# Fitting a minibinder to a strand edge and its neighbouring helices

How does a small protein hold on to a surface that is part exposed backbone, part grease and part charge? A strand edge needs hydrogen-bond partners, hydrophobic side chains need cover, and charged groups are costly to take out of water. Our site, on an N-acetyltransferase domain-containing protein from Gammaproteobacteria, posed these problems together.

The target sequence: MDDTIDFLETAANCSLFHRISAYMTAELRESGHDQPEGSLTVADLQHAHAIFACRELSILGMIVVRLPADAEPARLYRLWIVPSARRSGIGRALMMQAERFVAGEGVQAIEFDTGQDLIPAVALYRSLDYKEKPFLERSPRSLLFRKSLASFQPEFERPTNTP

The starting minibinder, 93 residues long: MRESSLPIYIYREGSDKRRLLSPEEIREKLRRALRRRGLEDLFERLEEAAKERDLDDPSEQIEFFLEILWELQQSKPGKFDPRSEFIKALREE

This is the structural model for those sequences.
């Protein structure tokens, strides 16, 4: 009867991540969705962090965070919840934990793209106040999500109006 | 692909503080979770399997335990009786 969610955080290029990532890849292939993962290469994993959501050390989901070298946004990848644990708030918890991790590293923005057909994920990102726009460089069905971590305290109004 | 010994951080949902758990603390949390499910023998088998693989680093041992438990958890998610299947898998080695 322990409903507590704990987070495990480790470097992403590890056996546990690859083992779990294979299940995500298999599920996406079976469902026919475009893979929103982008080009997360082995070299990218050398500098990425994995965050796992756990209940009594049973892993229920994961997300990957890649920190930038400079003032560029951090990037998120591989948000995935085991099917039996979906719709229980774990995706939201993972996103919020990733935001805390990114902010704690001094990074001022998060950015990622995904397919608009991933309806539950898109709804989640909207509920977390990410700004979205079409990402036509990727495909007509891609959305780019961005959130500024540095500016969410100040007045949100922009200084200029554009018609 | 290739992996090195890594610290494992754990913290509760909603906390801004990261708490580094020692391998002993993680091992104890895992043992208690398995005991609650009636799987005490599985924990002993995990320790033996790690020794047979020359996994001397405590953090690598914990990662190995989590990988094995992940795979067992995935075997039959809708019909899986963890007590029964864990014991069978462990005995088959």
């Amino acid at each position: 009867m322990d409903d507590t969610i704990d987070f495990l955080e480790t470097a992403a290029n590890c056996s546990l991540f690859h083992r779990i990532s294979a299940y995500m890849t298999a599920e996406l292939r079976e469902s026919g969705h475009d893979q929103p993962e982008g080009s997360l290469t082995v070299a990218d994993l050398q500098h990425a962090h994995a965050i796992f959501a756990c209940r009594e050390l049973s892993i229920l989901g994961m997300i990957v965070v890649r920190l930038p070298a400079d003032a560029e946004p951090a990037r998120l990848y591989r948000l995935w919840i085991v099917p039996s644990a979906r719709r229980s708030g774990i995706g939201r918890a993972l996103m919020m934990q990733a935001e805390r991790f990114v902010a704690g590293e001094g990074v001022q923005a998060i950015e990622f793209d995904t397919g608009q057909d991933l309806i539950p994920a898109v709804a989640l990102y909207r509920s977390l106040d990410y700004k979205e726009k079409p990402f036509l460089e990727r495909s007509p069905r891609s959305l780019l999500f961005r959130k500024s971590l540095a500016s969410f305290q100040p007045e949100f109004e922009r200084p200029t109006n554009t018609p | 692909m290739r992996e090195s010994s890594l610290p494992i951080y754990i913290y509760r949902e909603g906390s801004d503080k990261r708490r580094l758990l020692s391998p002993e603390e993680i091992r104890e949390k895992l043992r208690r979770a398995l005991r609650r499910r009636g799987l005490e023998d599985l924990f002993e088998r995990l320790e033996e399997a790690a020794k047979e693989r020359d996994l001397d680093d405590p953090s690598e041992q914990i990662e190995f335990f989590l990988e094995i438990l992940w795979e067992l958890q995935q075997s039959k998610p809708g019909k899986f009786d963890p007590r029964s299947e864990f014991i069978k898998a462990l005995r088959e080695e």

Every structure and every effect on binding here was computed, and none was measured.

At the outset, the binder's Y9, Y11 and E13 paired backbone to backbone with the target's E9, F7 and I5. The binder's third helix lay against the target helix carrying L16, R19, I20 and Y23, while its first helix reached the target loop at E56 and L57.

## The third helix and the loops

The first design carried E71Y, in the binder's third helix, and was predicted to bind the target better. The glutamate had formed a salt bridge with target R19 and a hydrogen bond with target Y23. Tyrosine gave those up, but lay against R19 and hydrogen-bonded to it, a plausible fit because aromatic rings pair well with arginine. The pose also shifted, bringing the backbone of binder P7 into a hydrogen bond with target T10, so the gain may not have been purely local. E71Y was carried forward.

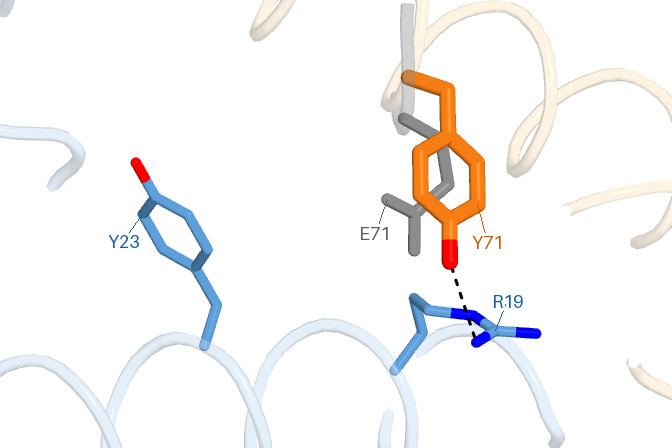
E71Y, with the old side chain in gray, the new one in orange, and target R19 and Y23 in blue. The close-ups each come from a single predicted structure, whose polar contacts are dashed; the discussion ignores those that don't recur across predictions.

In the modelled complex, the P77E variant bound far less favorably than the best design so far. This binder loop proline had made no lasting contact, whereas glutamate found a hydrogen bond to target S84. Meanwhile, binder I26, K29 and L66 lost their packing against target L57, E56 and L8. Perhaps the proline's rigidity had helped keep the binder in shape.

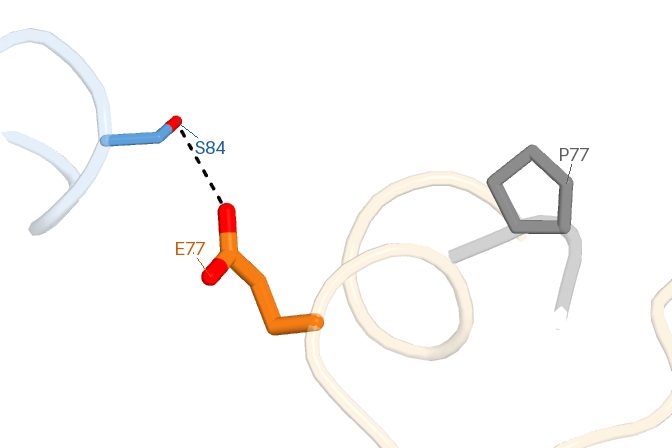
P77E beside target S84, with the old binder laid onto the new pose.

Next came I8V, just before the binder's strand, with W70V, in its third helix, and together they sharply weakened predicted affinity. Tryptophan had spread across target I20, Y23, I59 and V82, while valine reached only I20. At binder position 8, packing on target T10 gave way to a glancing touch of L8 and E9, and the pose moved. Lost hydrophobic cover was a likely cause, though the mutations' shares could not be separated.

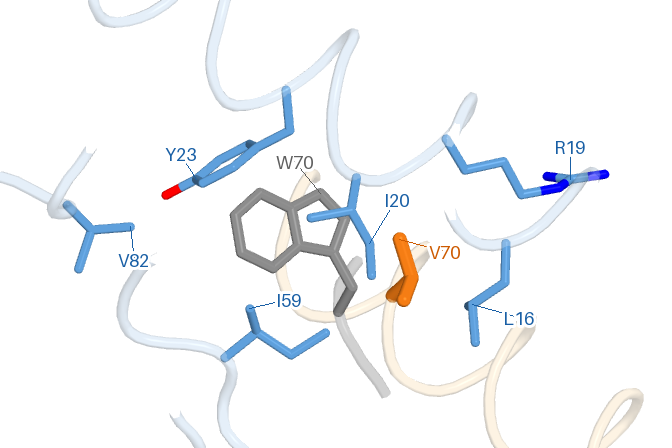
W70V among target L16, R19, I20, Y23, I59 and V82.

With W70R, affinity was expected to fall steeply. Arginine left the patch that tryptophan had covered and lay against target L57, and the binder shifted so that its own D57 and S59 met target C14. A flexible, charged side chain was presumably a poor substitute for a broad ring on that largely nonpolar surface.

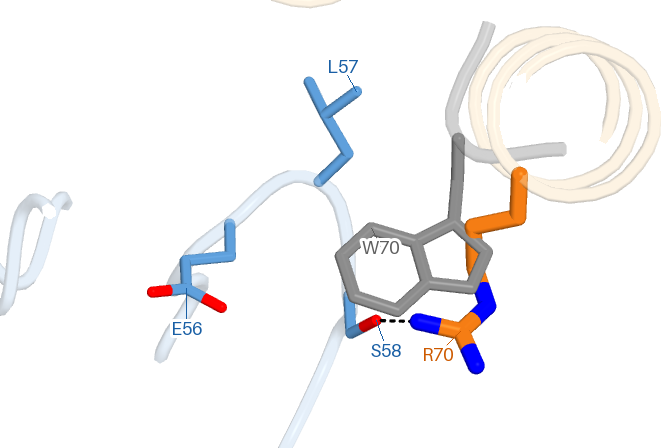
W70R near target E56, L57 and S58, with the old binder laid onto the new pose.

## The paired strands and the target's L57 loop

Combining I10R in the binder's strand with Q73W in its third helix made predicted binding much worse. Isoleucine had rested on target D6 and L8, but arginine found no stable partner. Position 73 traded a hydrogen bond to the backbone of target I59 for one to S58. In the shifted pose, binder Y9 and Y11 lost their backbone pairing with target E9 and F7. That unzipping probably mattered, but either mutation could have caused it.

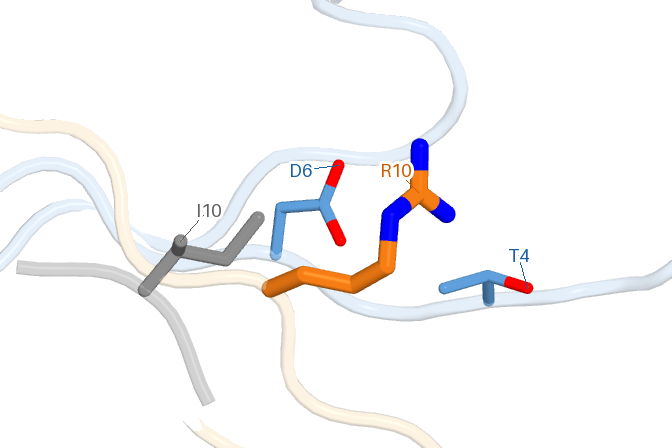
I10R near target T4 and D6, with the old binder laid onto the new pose.

The design with L21F in a binder loop and L69V in the third helix was computed to bind far less favorably than the best design so far. Both leucines had only grazed target L57, with L21 also brushing target L8. The variant could not be placed reliably on the target, so contacts offered no explanation.

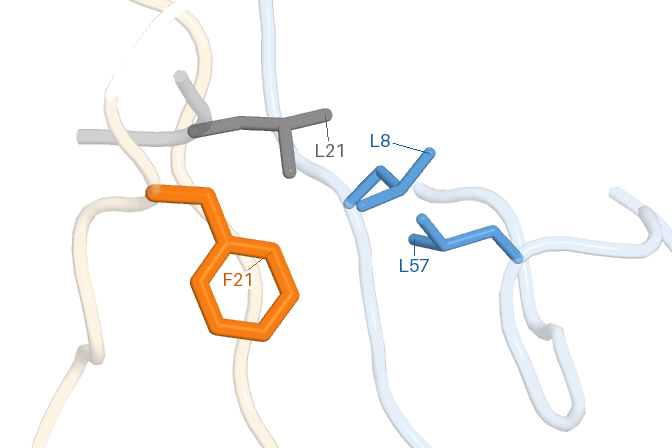
L21F beside target L8 and L57, with the variant laid onto the earlier design's pose.

E13Q, just past the binder's strand, left predicted affinity about where it was. Like glutamate, glutamine paired with the backbone of target I5 and lay against I5 and F7, suggesting that the charge contributed little. E13 stayed.

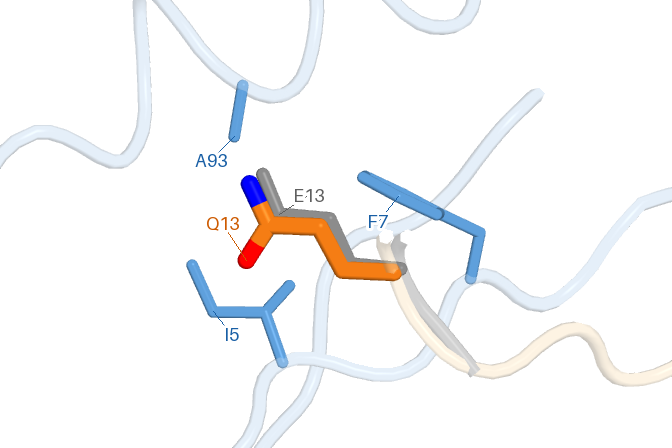
E13Q with target I5, F7 and A93.

With I26A in the binder's first helix and D56S in one of its loops, affinity was expected to rise. Alanine scarcely reached target L57, where isoleucine had packed, and binder position 56 made no persistent contact before or after. Elsewhere, binder L21 settled onto L57 and binder E63 gained a hydrogen bond to the backbone of target L16, although binder L66 left target L8. The smaller side chain may have let its neighbours seat better, but neither mutation was tested alone. Both joined E71Y in the best design so far.

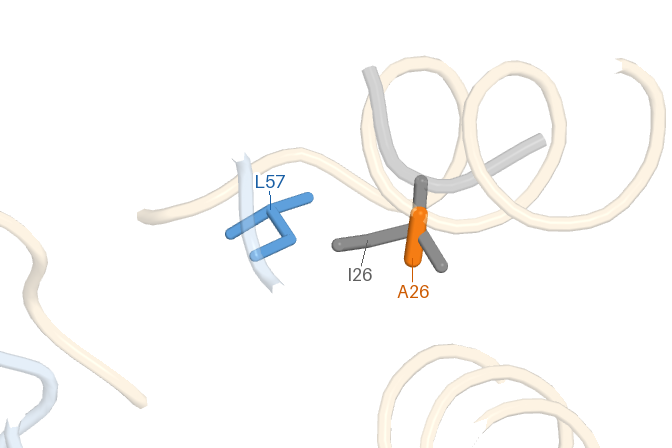
I26A beside target L57.

E13H made no appreciable difference to predicted binding. Histidine kept the backbone hydrogen bond to target I5 and the packing on I5 and F7. Glutamate, glutamine and histidine thus behaved alike, as one would expect if this position worked mainly through its backbone. The mutation was not kept.

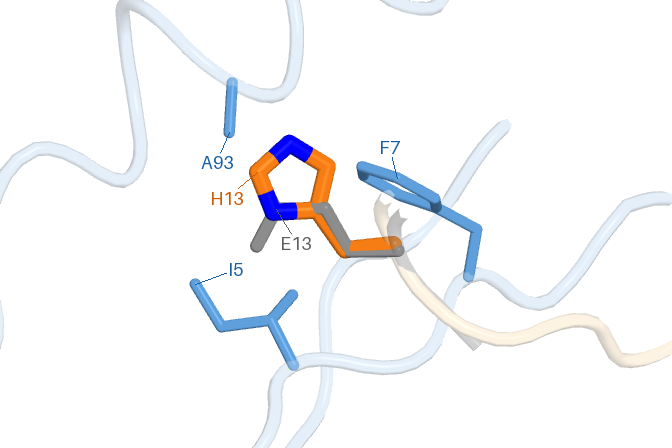
E13H with target I5, F7 and A93.

In the modelled complex, the I10A variant bound less favorably than the best design so far. Where isoleucine had covered target D6 and L8, alanine merely skimmed F7 and L8, and binder Y11 and E63 lost hydrogen bonds to target Q97 and S15. A methyl group was probably too small to fill the space beside the paired strands.

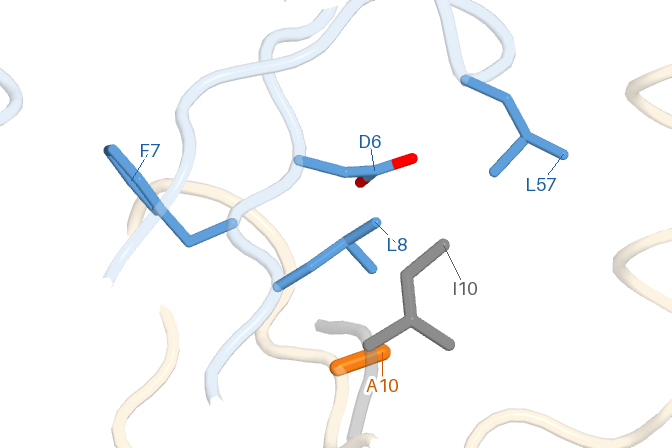
I10A with target D6, F7, L8 and L57.

## The hydrophobic surface between strand and helix

L66F, in the binder's third helix, weakened predicted affinity. Leucine had touched target L16, and phenylalanine reached L8, L57 and I59 as well. Yet binder I8 came off target T10, and binder L21 came off target L57. The larger ring may have won its contacts by displacing its neighbours, so more local packing need not mean a better interface.

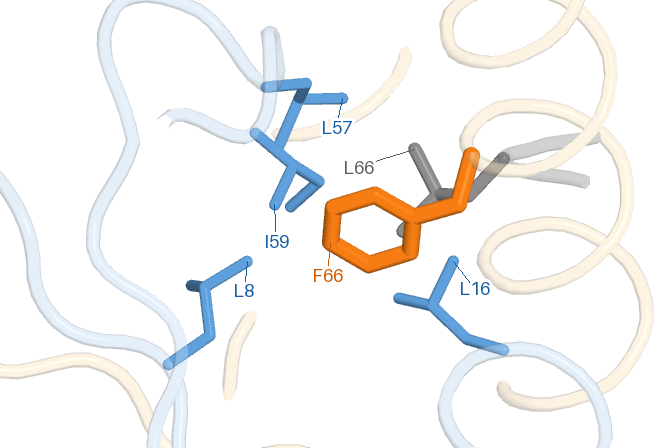
L66F among target L8, L16, L57 and I59.

## Along the strand edge

With I8N, affinity was expected to drop sharply. The binder's isoleucine had leaned on target T10, while the asparagine variant had no dependable pose to inspect. Since the design containing I8V had also fared poorly, isoleucine's bulk might have mattered along with its hydrophobicity, although W70V clouded that comparison.

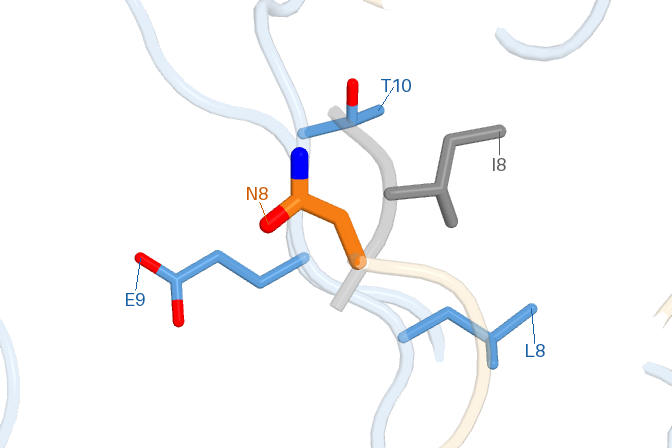
I8N near target L8, E9 and T10, with the variant laid onto the earlier design's pose.

Y9L, in the binder's strand, made computed binding far worse. The tyrosine's only steady contact had been backbone pairing with target E9, which leucine could in principle supply, yet the variant's placement was uncertain. The contacts did not explain this result, though the ring may have supported the strand itself.

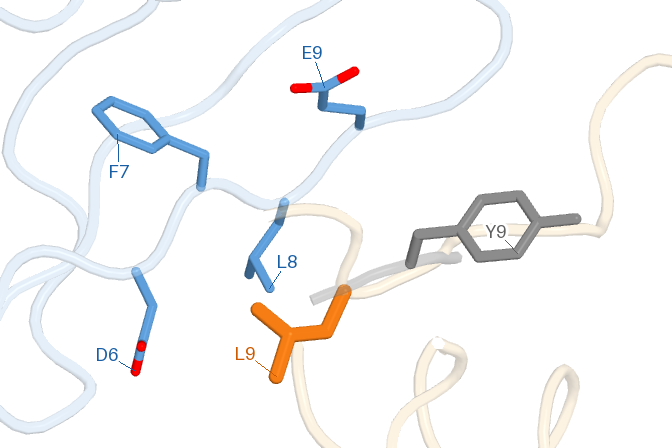
Y9L with target D6, F7, L8 and E9.

The Y11K variant, further along that strand, was modelled as binding more favorably than the best design so far. Lysine kept the backbone pairing with target F7 and the packing on target Q97, but dropped tyrosine's packing on F7 and its hydrogen bond to Q97. No new contact accounted for the gain. A positive charge may have suited the acidic target strand, although no salt bridge appeared. Y11K was carried forward.

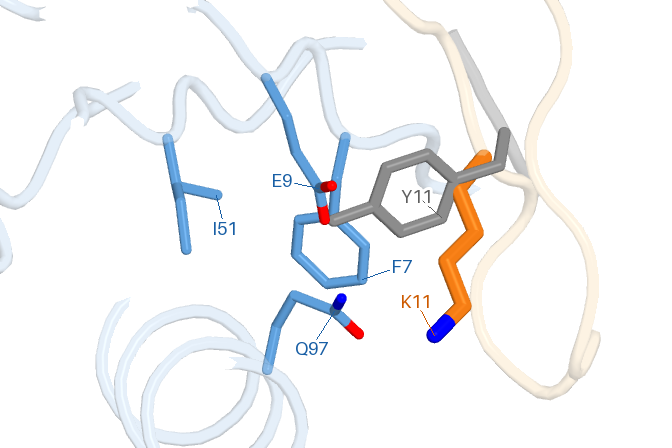
Y11K with target F7, E9, I51 and Q97.

## The patch around the target's Y23

W70E lowered predicted affinity. The binder's tryptophan had by now covered target I20, Y23, I59, W80 and V82, whereas glutamate engaged only Y23, through packing and a hydrogen bond. Binder L66 also lost its hold on target L16. As with valine and arginine, most of the patch was abandoned, and the new polar bond apparently could not compensate.

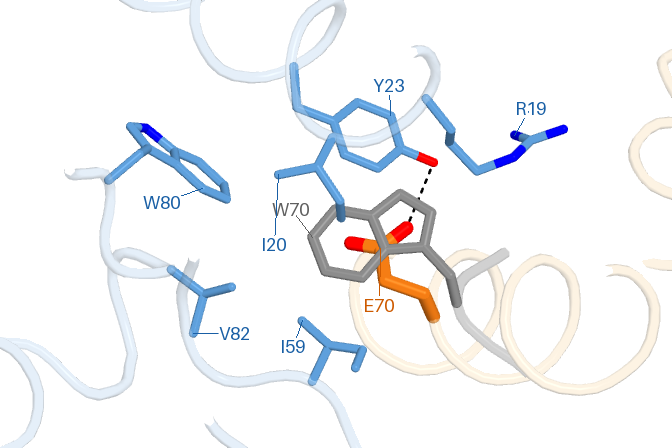
W70E among target R19, I20, Y23, I59, W80 and V82.

## The whole interface

The best design overall carried Y11K, I26A, D56S and E71Y. It was predicted to bind far better than the start, with a confidently modelled interface.

Its sequence: MRESSLPIYIKREGSDKRRLLSPEEAREKLRRALRRRGLEDLFERLEEAAKERDLSDPSEQIEFFLEILWYLQQSKPGKFDPRSEFIKALREE

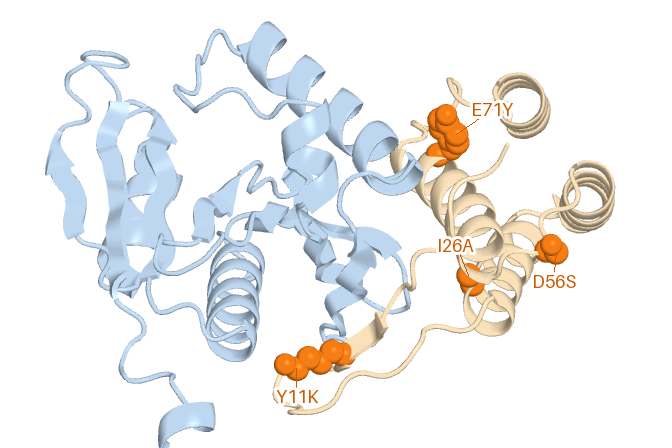
The final complex, with the target in pale blue, the binder in pale orange, and side chains that differ from the start as orange spheres.

So what did this target want? The predictions favored backbone pairing through binder positions 9, 11 and 13, with isoleucines at 8 and 10 and tyrosine at 9. Position 11 did better with lysine than tyrosine, and position 13 accepted each polar replacement tried.

On the binder's third helix, they favored tryptophan at 70 across the hydrophobic patch, tyrosine at 71 against target R19, and leucine over phenylalanine at 66. Elsewhere in the binder, they preferred proline at 77 and, as a pair, alanine at 26 and serine at 56. They argued against shrinking the hydrophobic anchors at 8, 10 and 70, making them polar or charged, or adding a local contact at the expense of the surrounding fit.